# Side-chain swaps in a minibinder against UPF0102 protein SAMN02745196_00321

Target: MKCFNKSIGSYGEDLAENYLRNLGYIILDKNFRCNLGEIDLVCKYKDIICFIEVKSRFSNNFGYPCESIGIAKQNQLIRLSKYYITKFNLRNFNCRFDALEVSFDMNYSTPIINFIQDAFRLY

Starting binder: SPEAELYISHMRILIEKLKNNTATPDQVKMNGALFQAVLEMLDPDDVDDDDKDLAERYLEDGGVDLDDEEYKEELIKLARKLISKLKEKYQ

Predicted structure:
């Protein structure tokens, strides 16, 4: 089944998935949705469950800092992570919240990925 | 619009790389995402269905034949159309 309306975000998420697999991450879920919102990627790395926000954009001159995850989105991810952990019985794992930016610049032959582990912490 | 100028700049780079035979398959795939971003900025009635279908094809695996000159010319024509439409709407 073909997906109409592919976006820069969908392509960026495919690149992020391949990047993470090459680093040894196991992809548990893509675009997990519930009434609390959506998680772009849920991965396992060793004994850590990683909830990863993916952002894709075109840019001039690679090297701009990755934008931080805003407080409202942080709170949403925290609620979603608790729901996910309960639903899949993952309480024995440590959790991490990560950000991954895919930057596109036609001056370069490939997109650039900036992966920020521990982009924010629970308080 | 800074966003329109950004996309115009990238499409001009693609045109040059296609004309000079220096575009990589990944650069063509990046341009597929660019075309989709531009289509989202434009009114649906300003872009015909064949152009939308062509833009979608570049996001799918294995759809790019850089040795086919007619195919490259189709890409160049699409990029030029989208540049013109962005200028009409945002300049």
């Amino acid at each position: 089944m073909k997906c109409f309306n592919k976006s820069i975000g969908s392509y960026g998420e495919d690149l992020a998935e391949n990047y993470l697999r090459n680093l040894g991450y196991i992809i548990l879920d893509k675009n997990f949705r519930c009434n609390l919102g959506e998680i772009d990627l849920v991965c396992k790395y060793k004994d850590i469950i990683c909830f990863i926000e993916v952002k894709s954009r075109f840019s001039n001159n690679f090297g701009y800092p990755c934008e931080s995850i805003g407080i409202a989105k942080q709170n949403q991810l925290i609620r979603l992570s608790k729901y996910y952990i309960t639903k899949f019985n993952l309480r024995n794992f440590n959790c991490r919240f990560d950000a991954l930016e895919v930057s596109f610049d036609m001056n370069y032959s490939t997109p650039i990925i900036n992966f920020i582990q521990d982009a924010f912490r629970l308080y | 619009s800074p966003e329109a100028e950004l996309y115009i700049s990238h499409m001009r780079i693609l045109i040059e790389k296609l004309k000079n035979n220096t575009a990589t398959p990944d650069q063509v795939k990046m341009n597929g995402a660019l075309f989709q971003a531009v289509l989202e900025m434009l009114d649906p009635d300003d872009v015909d269905d064949d152009d939308k279908d062509l833009a979608e094809r570049y996001l799918e695996d294995g759809g790019v034949d850089l040795d086919d000159e007619e195919y490259k010319e189709e890409l160049i024509k699409l990029a030029r159309k989208l540049i013109s439409k962005l200028k009409e709407k945002y300049q």

Every structure and binding outcome here was predicted by computer, not measured.

## Ala33 to Tyr

We began with tyrosine in place of Ala33, in the binder's second helix, and this mutant was a stronger predicted binder. Alanine had touched the target's Ile8 and Phe58. The ring kept both and reached Lys6, Ser7 and Tyr11, probably filling spare room. It became the incumbent, our best so far.

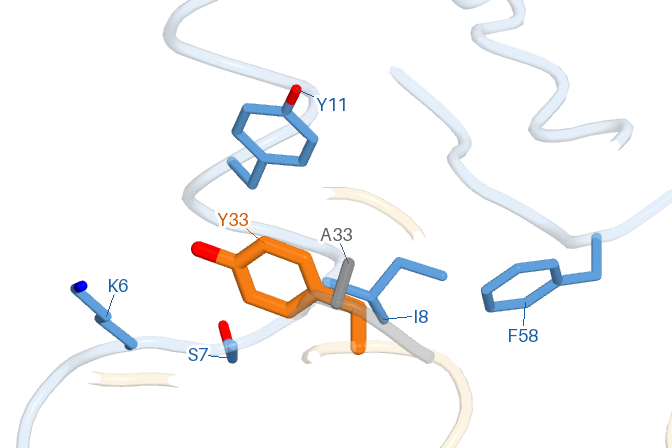
Tyrosine (orange) in place of Ala33 (gray), with target Lys6, Ser7, Ile8, Tyr11 and Phe58 (blue). The close-ups each come from a single predicted structure, whose polar contacts are dashed; only those that persist from model to model count as bonds in the text.

## Leu6 to Asn, Gln27 to Val, Glu60 to Arg

Asparagine in place of Leu6, valine in place of Gln27 and arginine in place of Glu60 appeared to compromise predicted binding severely. Asn6 traded packing on target Phe58 and Ser59 for backbone hydrogen bonds. Val27 could not keep glutamine's bonds to the target backbone at Met106 and Tyr108, and Arg60 lost touch with target Lys6. Any of these could have mattered.

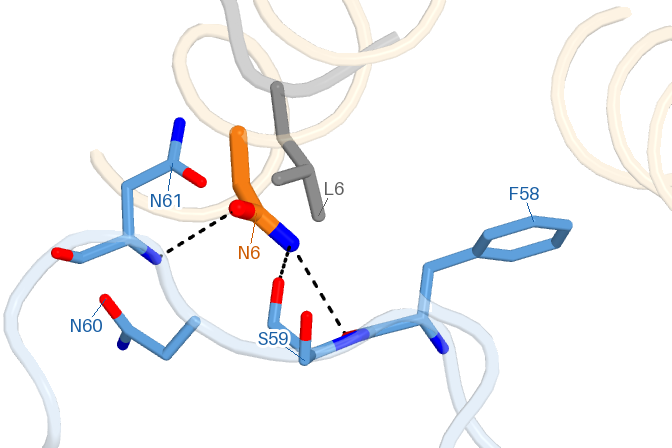
Asparagine in place of Leu6, with target Phe58, Ser59, Asn60 and Asn61.

## Ile13 to Val, Gln36 to Lys

With valine in place of Ile13 and lysine in place of Gln36, predicted binding got neither stronger nor weaker. Valine still rested on target Met106, while lysine preserved a hydrogen bond to the target's Lys6 backbone and added packing on Phe4.

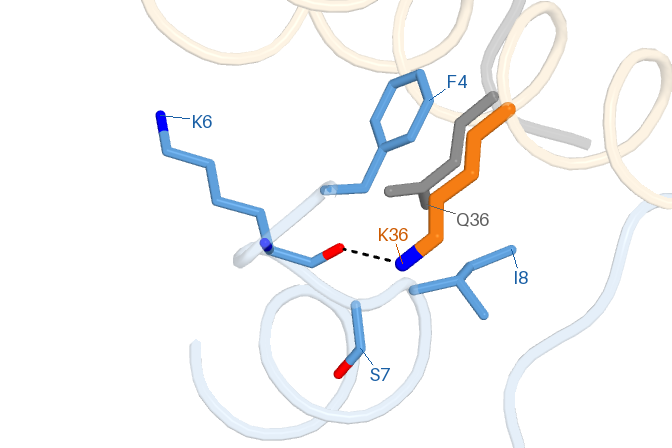
Lysine in place of Gln36, with target Phe4, Lys6, Ser7 and Ile8.

## Glu60 to Gln

Set against the incumbent, glutamine in place of Glu60 gave an equivalent predicted binder. This third-helix residue bonded to target Lys6 through its own backbone, so the link could survive without the charge. We kept the incumbent.

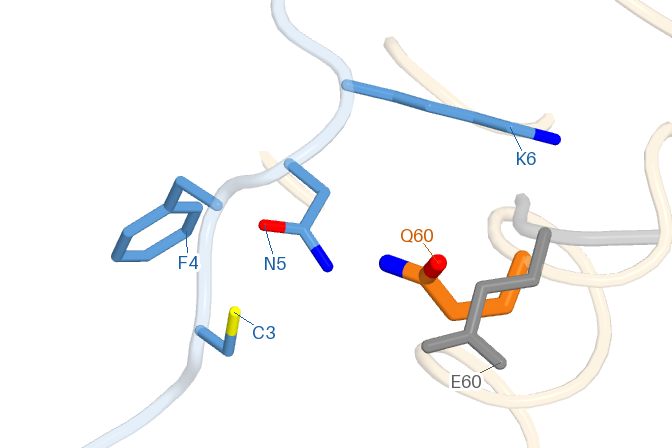
Glutamine in place of Glu60, with target Cys3, Phe4, Asn5 and Lys6.

## Asp26 to Phe, Asn31 to Gly, Glu60 to Gln

The mutant with phenylalanine in place of Asp26, glycine in place of Asn31 and glutamine in place of Glu60 was a stronger predicted binder. Early in the second helix, aspartate had hydrogen-bonded to target Thr110. The ring gave that up but spread across Tyr11, Phe104, Ser109, Thr110 and Pro111. Gly31 only grazed target Met106, and Gln60 made no lasting contact. Burying the ring was a plausible benefit, though never tested alone. All three swaps went forward.

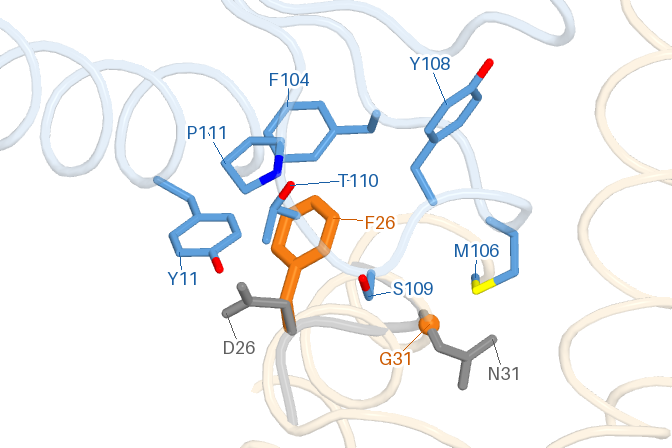
Phenylalanine and glycine in place of Asp26 and Asn31, with target Tyr11, Phe104, Met106, Thr110 and Pro111.

## Tyr33 to Trp, Leu34 to Ile

Tryptophan in place of Tyr33, with isoleucine in place of Leu34, appeared to weaken predicted binding. Tryptophan left target Ser7 and reached Phe104, isoleucine stayed on Phe58, and the whole binder shifted. The larger ring or the branched neighbor may have fitted poorly.

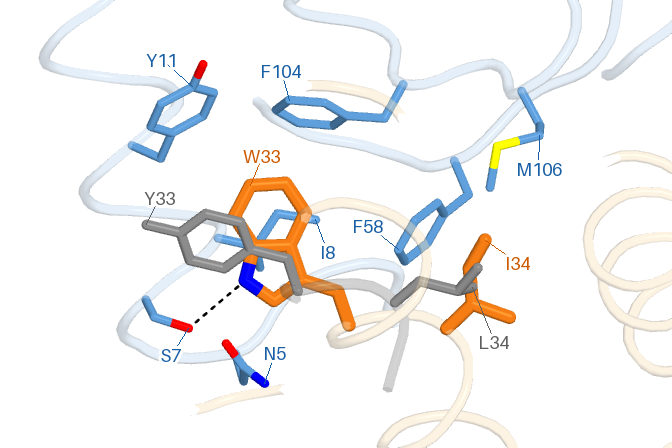
Tryptophan and isoleucine in place of Tyr33 and Leu34, with target Ser7, Ile8, Tyr11, Phe58 and Phe104.

## Lys29 to Val

Valine in place of Lys29 left predicted binding about where it was. Both lay against target Tyr11, suggesting that a little hydrocarbon sufficed there.

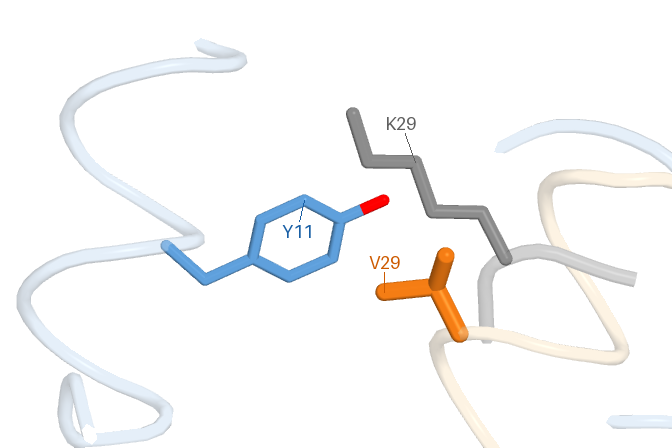
Valine in place of Lys29, with target Tyr11.

## Leu14 to Met

Methionine in place of Leu14, in the first helix, matched the incumbent in the predictions. One greasy side chain replaced another against target Met106.

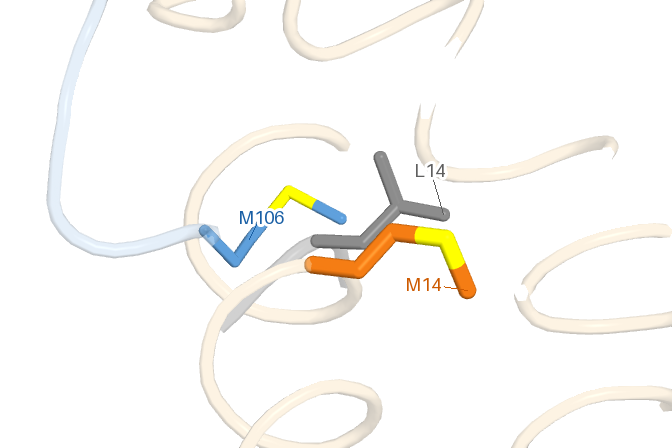
Methionine in place of Leu14, with target Met106.

## Met30 to Trp, Tyr33 to Ser, Gln36 to Phe

Next came tryptophan in place of Met30, serine in place of Tyr33 and phenylalanine in place of Gln36, a far weaker predicted binder. Serine abandoned target Ser7, Ile8 and Tyr11, and Phe36 hardly reached Phe4. Trp30 left target Phe58 and spread onto Tyr11, Thr110 and Pro111, while the binder's Phe26 lost Tyr11, Phe104 and Ser109. Perhaps we had crowded one patch and emptied another.

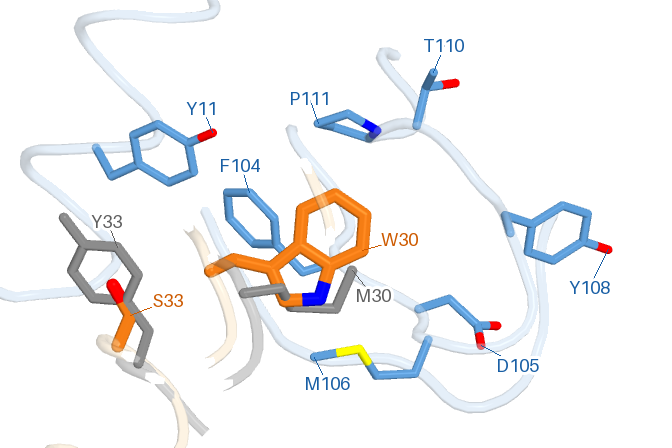
Tryptophan and serine in place of Met30 and Tyr33, with target Tyr11, Phe104, Met106, Thr110 and Pro111.

## Tyr33 to Phe

Phenylalanine in place of Tyr33 appeared neutral in the predictions. It still covered target Ser7, Ile8 and Tyr11, and added Phe58. The ring, then, seemed to matter more than the hydroxyl. Tyrosine stayed.

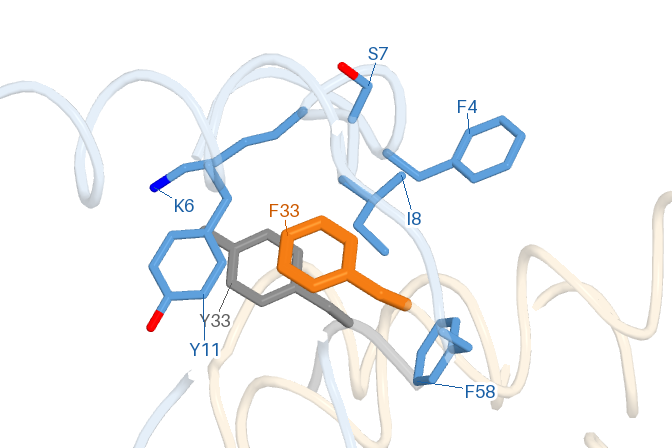
Phenylalanine in place of Tyr33, with target Ser7, Ile8, Tyr11 and Phe58.

## Tyr7 to Ile, Leu39 to Gln, Pro44 to Ser

With isoleucine in place of Tyr7, glutamine in place of Leu39 and serine in place of Pro44, predicted binding got much weaker. The binder could not be placed reliably, so we had no new contacts to read. Tyr7 had leaned on target Phe58. The other two had no lasting target contact, but might have supported the binder's fold.

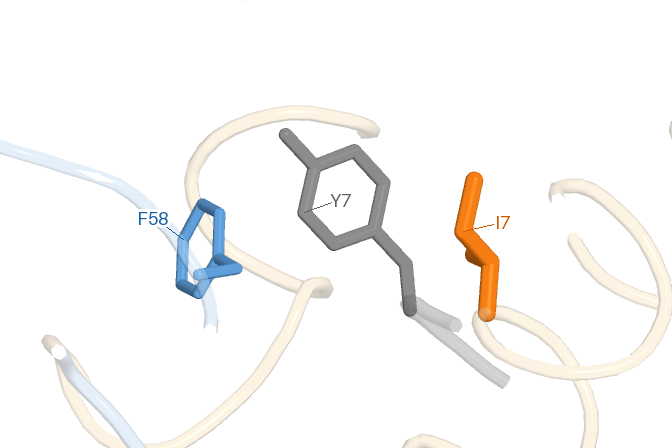
Isoleucine in place of Tyr7, with target Phe58.

## Ala37 to Val

Set against the incumbent, valine in place of Ala37 was predicted to bind equally well. It packed on target Phe58, which alanine had only brushed, so a fuller contact did not guarantee a gain.

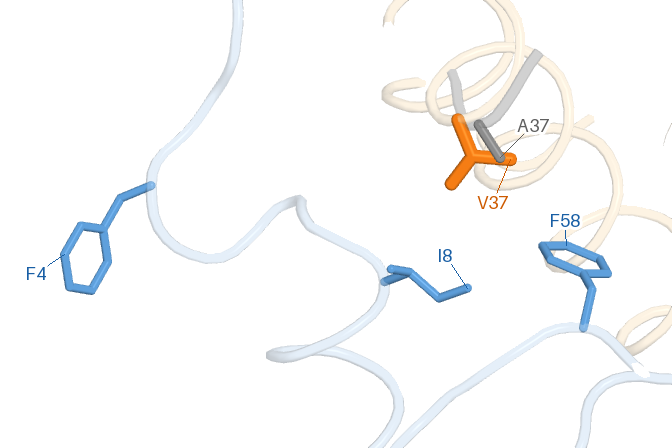
Valine in place of Ala37, with target Phe4, Ile8 and Phe58.

## Thr24 to Ser

Serine in place of Thr24, in the loop before the second helix, made a stronger predicted binder and the new incumbent. Both residues sat against target Ser109 and hydrogen-bonded to its backbone, so the contacts did not explain why dropping a methyl group helped.

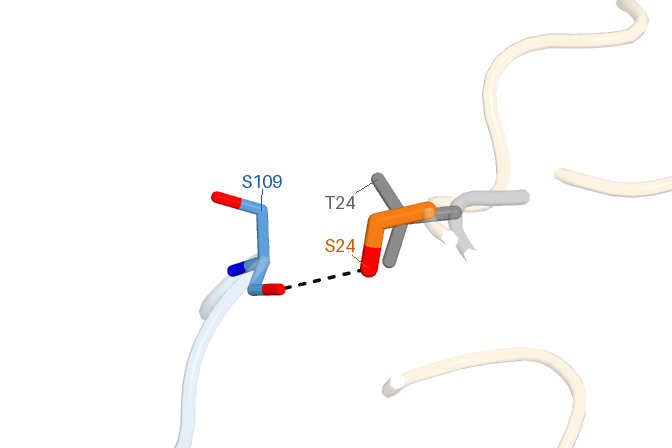
Serine in place of Thr24, with target Ser109.

## His10 to Leu, Val28 to Lys

Leucine in place of His10, with lysine in place of Val28, appeared to boost predicted binding. Histidine had hydrogen-bonded to the target backbone at Ser59, Phe104 and Met106. Leucine simply packed against Phe58 and Met106, perhaps suiting those greasy side chains better. Position 28 had no lasting target contact either way, but we could not rule out its contribution. Both swaps went forward.

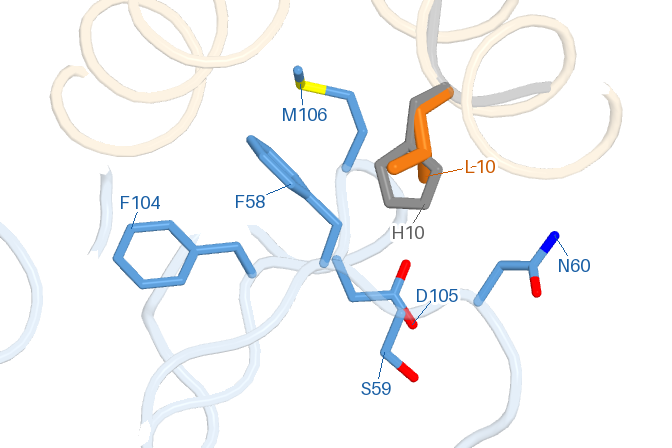
Leucine in place of His10, with target Phe58, Ser59, Phe104 and Met106.

## Phe26 to Glu, Met30 to Phe

With glutamate in place of Phe26 and phenylalanine in place of Met30, predicted binding got far weaker. Glutamate held on to target Thr110 and Pro111 but lost Tyr11, Leu15, Phe104 and Ser109. Phe30 kept most of methionine's partners. Replacing a ring with a charge beside that nonpolar patch was the likelier cause, though the swaps were not separated.

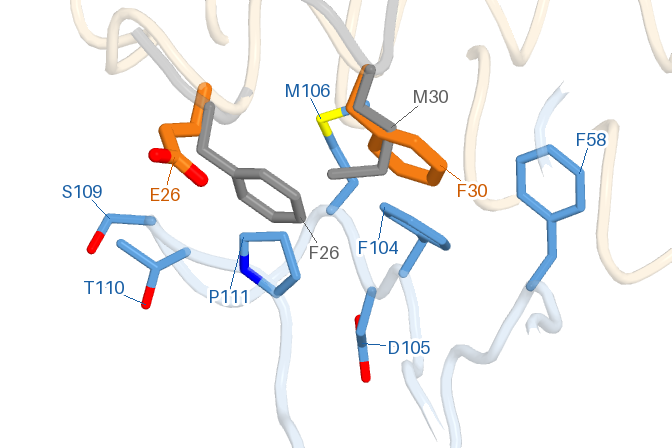
Glutamate and phenylalanine in place of Phe26 and Met30, with target Phe58, Phe104, Met106, Thr110 and Pro111.

## Leu14 to Tyr, Lys17 to Ala

Tyrosine in place of Leu14, with alanine in place of Lys17, gave a weaker predicted binder than the incumbent. Tyrosine still packed on target Met106, and alanine lost only lysine's glancing touch there. The contacts offered little explanation.

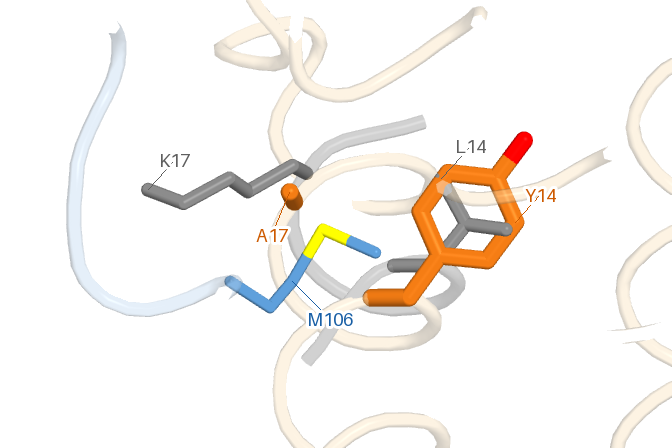
Tyrosine and alanine in place of Leu14 and Lys17, with target Met106.

## What the target wanted

The best design carried Leu10, Ser24, Phe26, Lys28, Gly31, Tyr33 and Gln60. It was predicted to bind far better than the starting binder, with a confidently modelled interface.

Final binder: SPEAELYISLMRILIEKLKNNTASPFQKKMGGYLFQAVLEMLDPDDVDDDDKDLAERYLQDGGVDLDDEEYKEELIKLARKLISKLKEKYQ

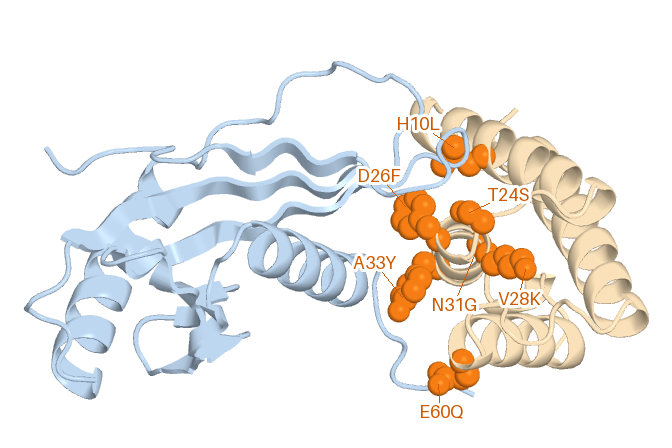
The final complex, target pale blue and binder pale orange, with side chains that differ from the start as orange spheres.

The predictions favored nonpolar cover from the binder's first two helices. Position 33 suited tyrosine or phenylalanine, lying across target Ile8 and Tyr11. Position 26 suited a ring against target Tyr11, Leu15, Phe104 and Pro111. Binder Leu10 and Met30 bridged target Phe58 and Met106, with Leu6, Tyr7 and Leu34 also on Phe58, and Ile13 and Leu14 on Met106. At the edge, binder Ser24 and Gln27 supplied hydrogen bonds to the backbone of the target's loop from Met106 to Ser109.

Modest swaps at 13, 14, 29, 36, 37 and 60 were tolerated. The predictions disfavored mutants with a charge at 26, larger rings at 14 or 30, serine or tryptophan at 33, or replacements for Leu6, Tyr7 or Gln27. Each of those came with other swaps, so take them as cautions rather than rules.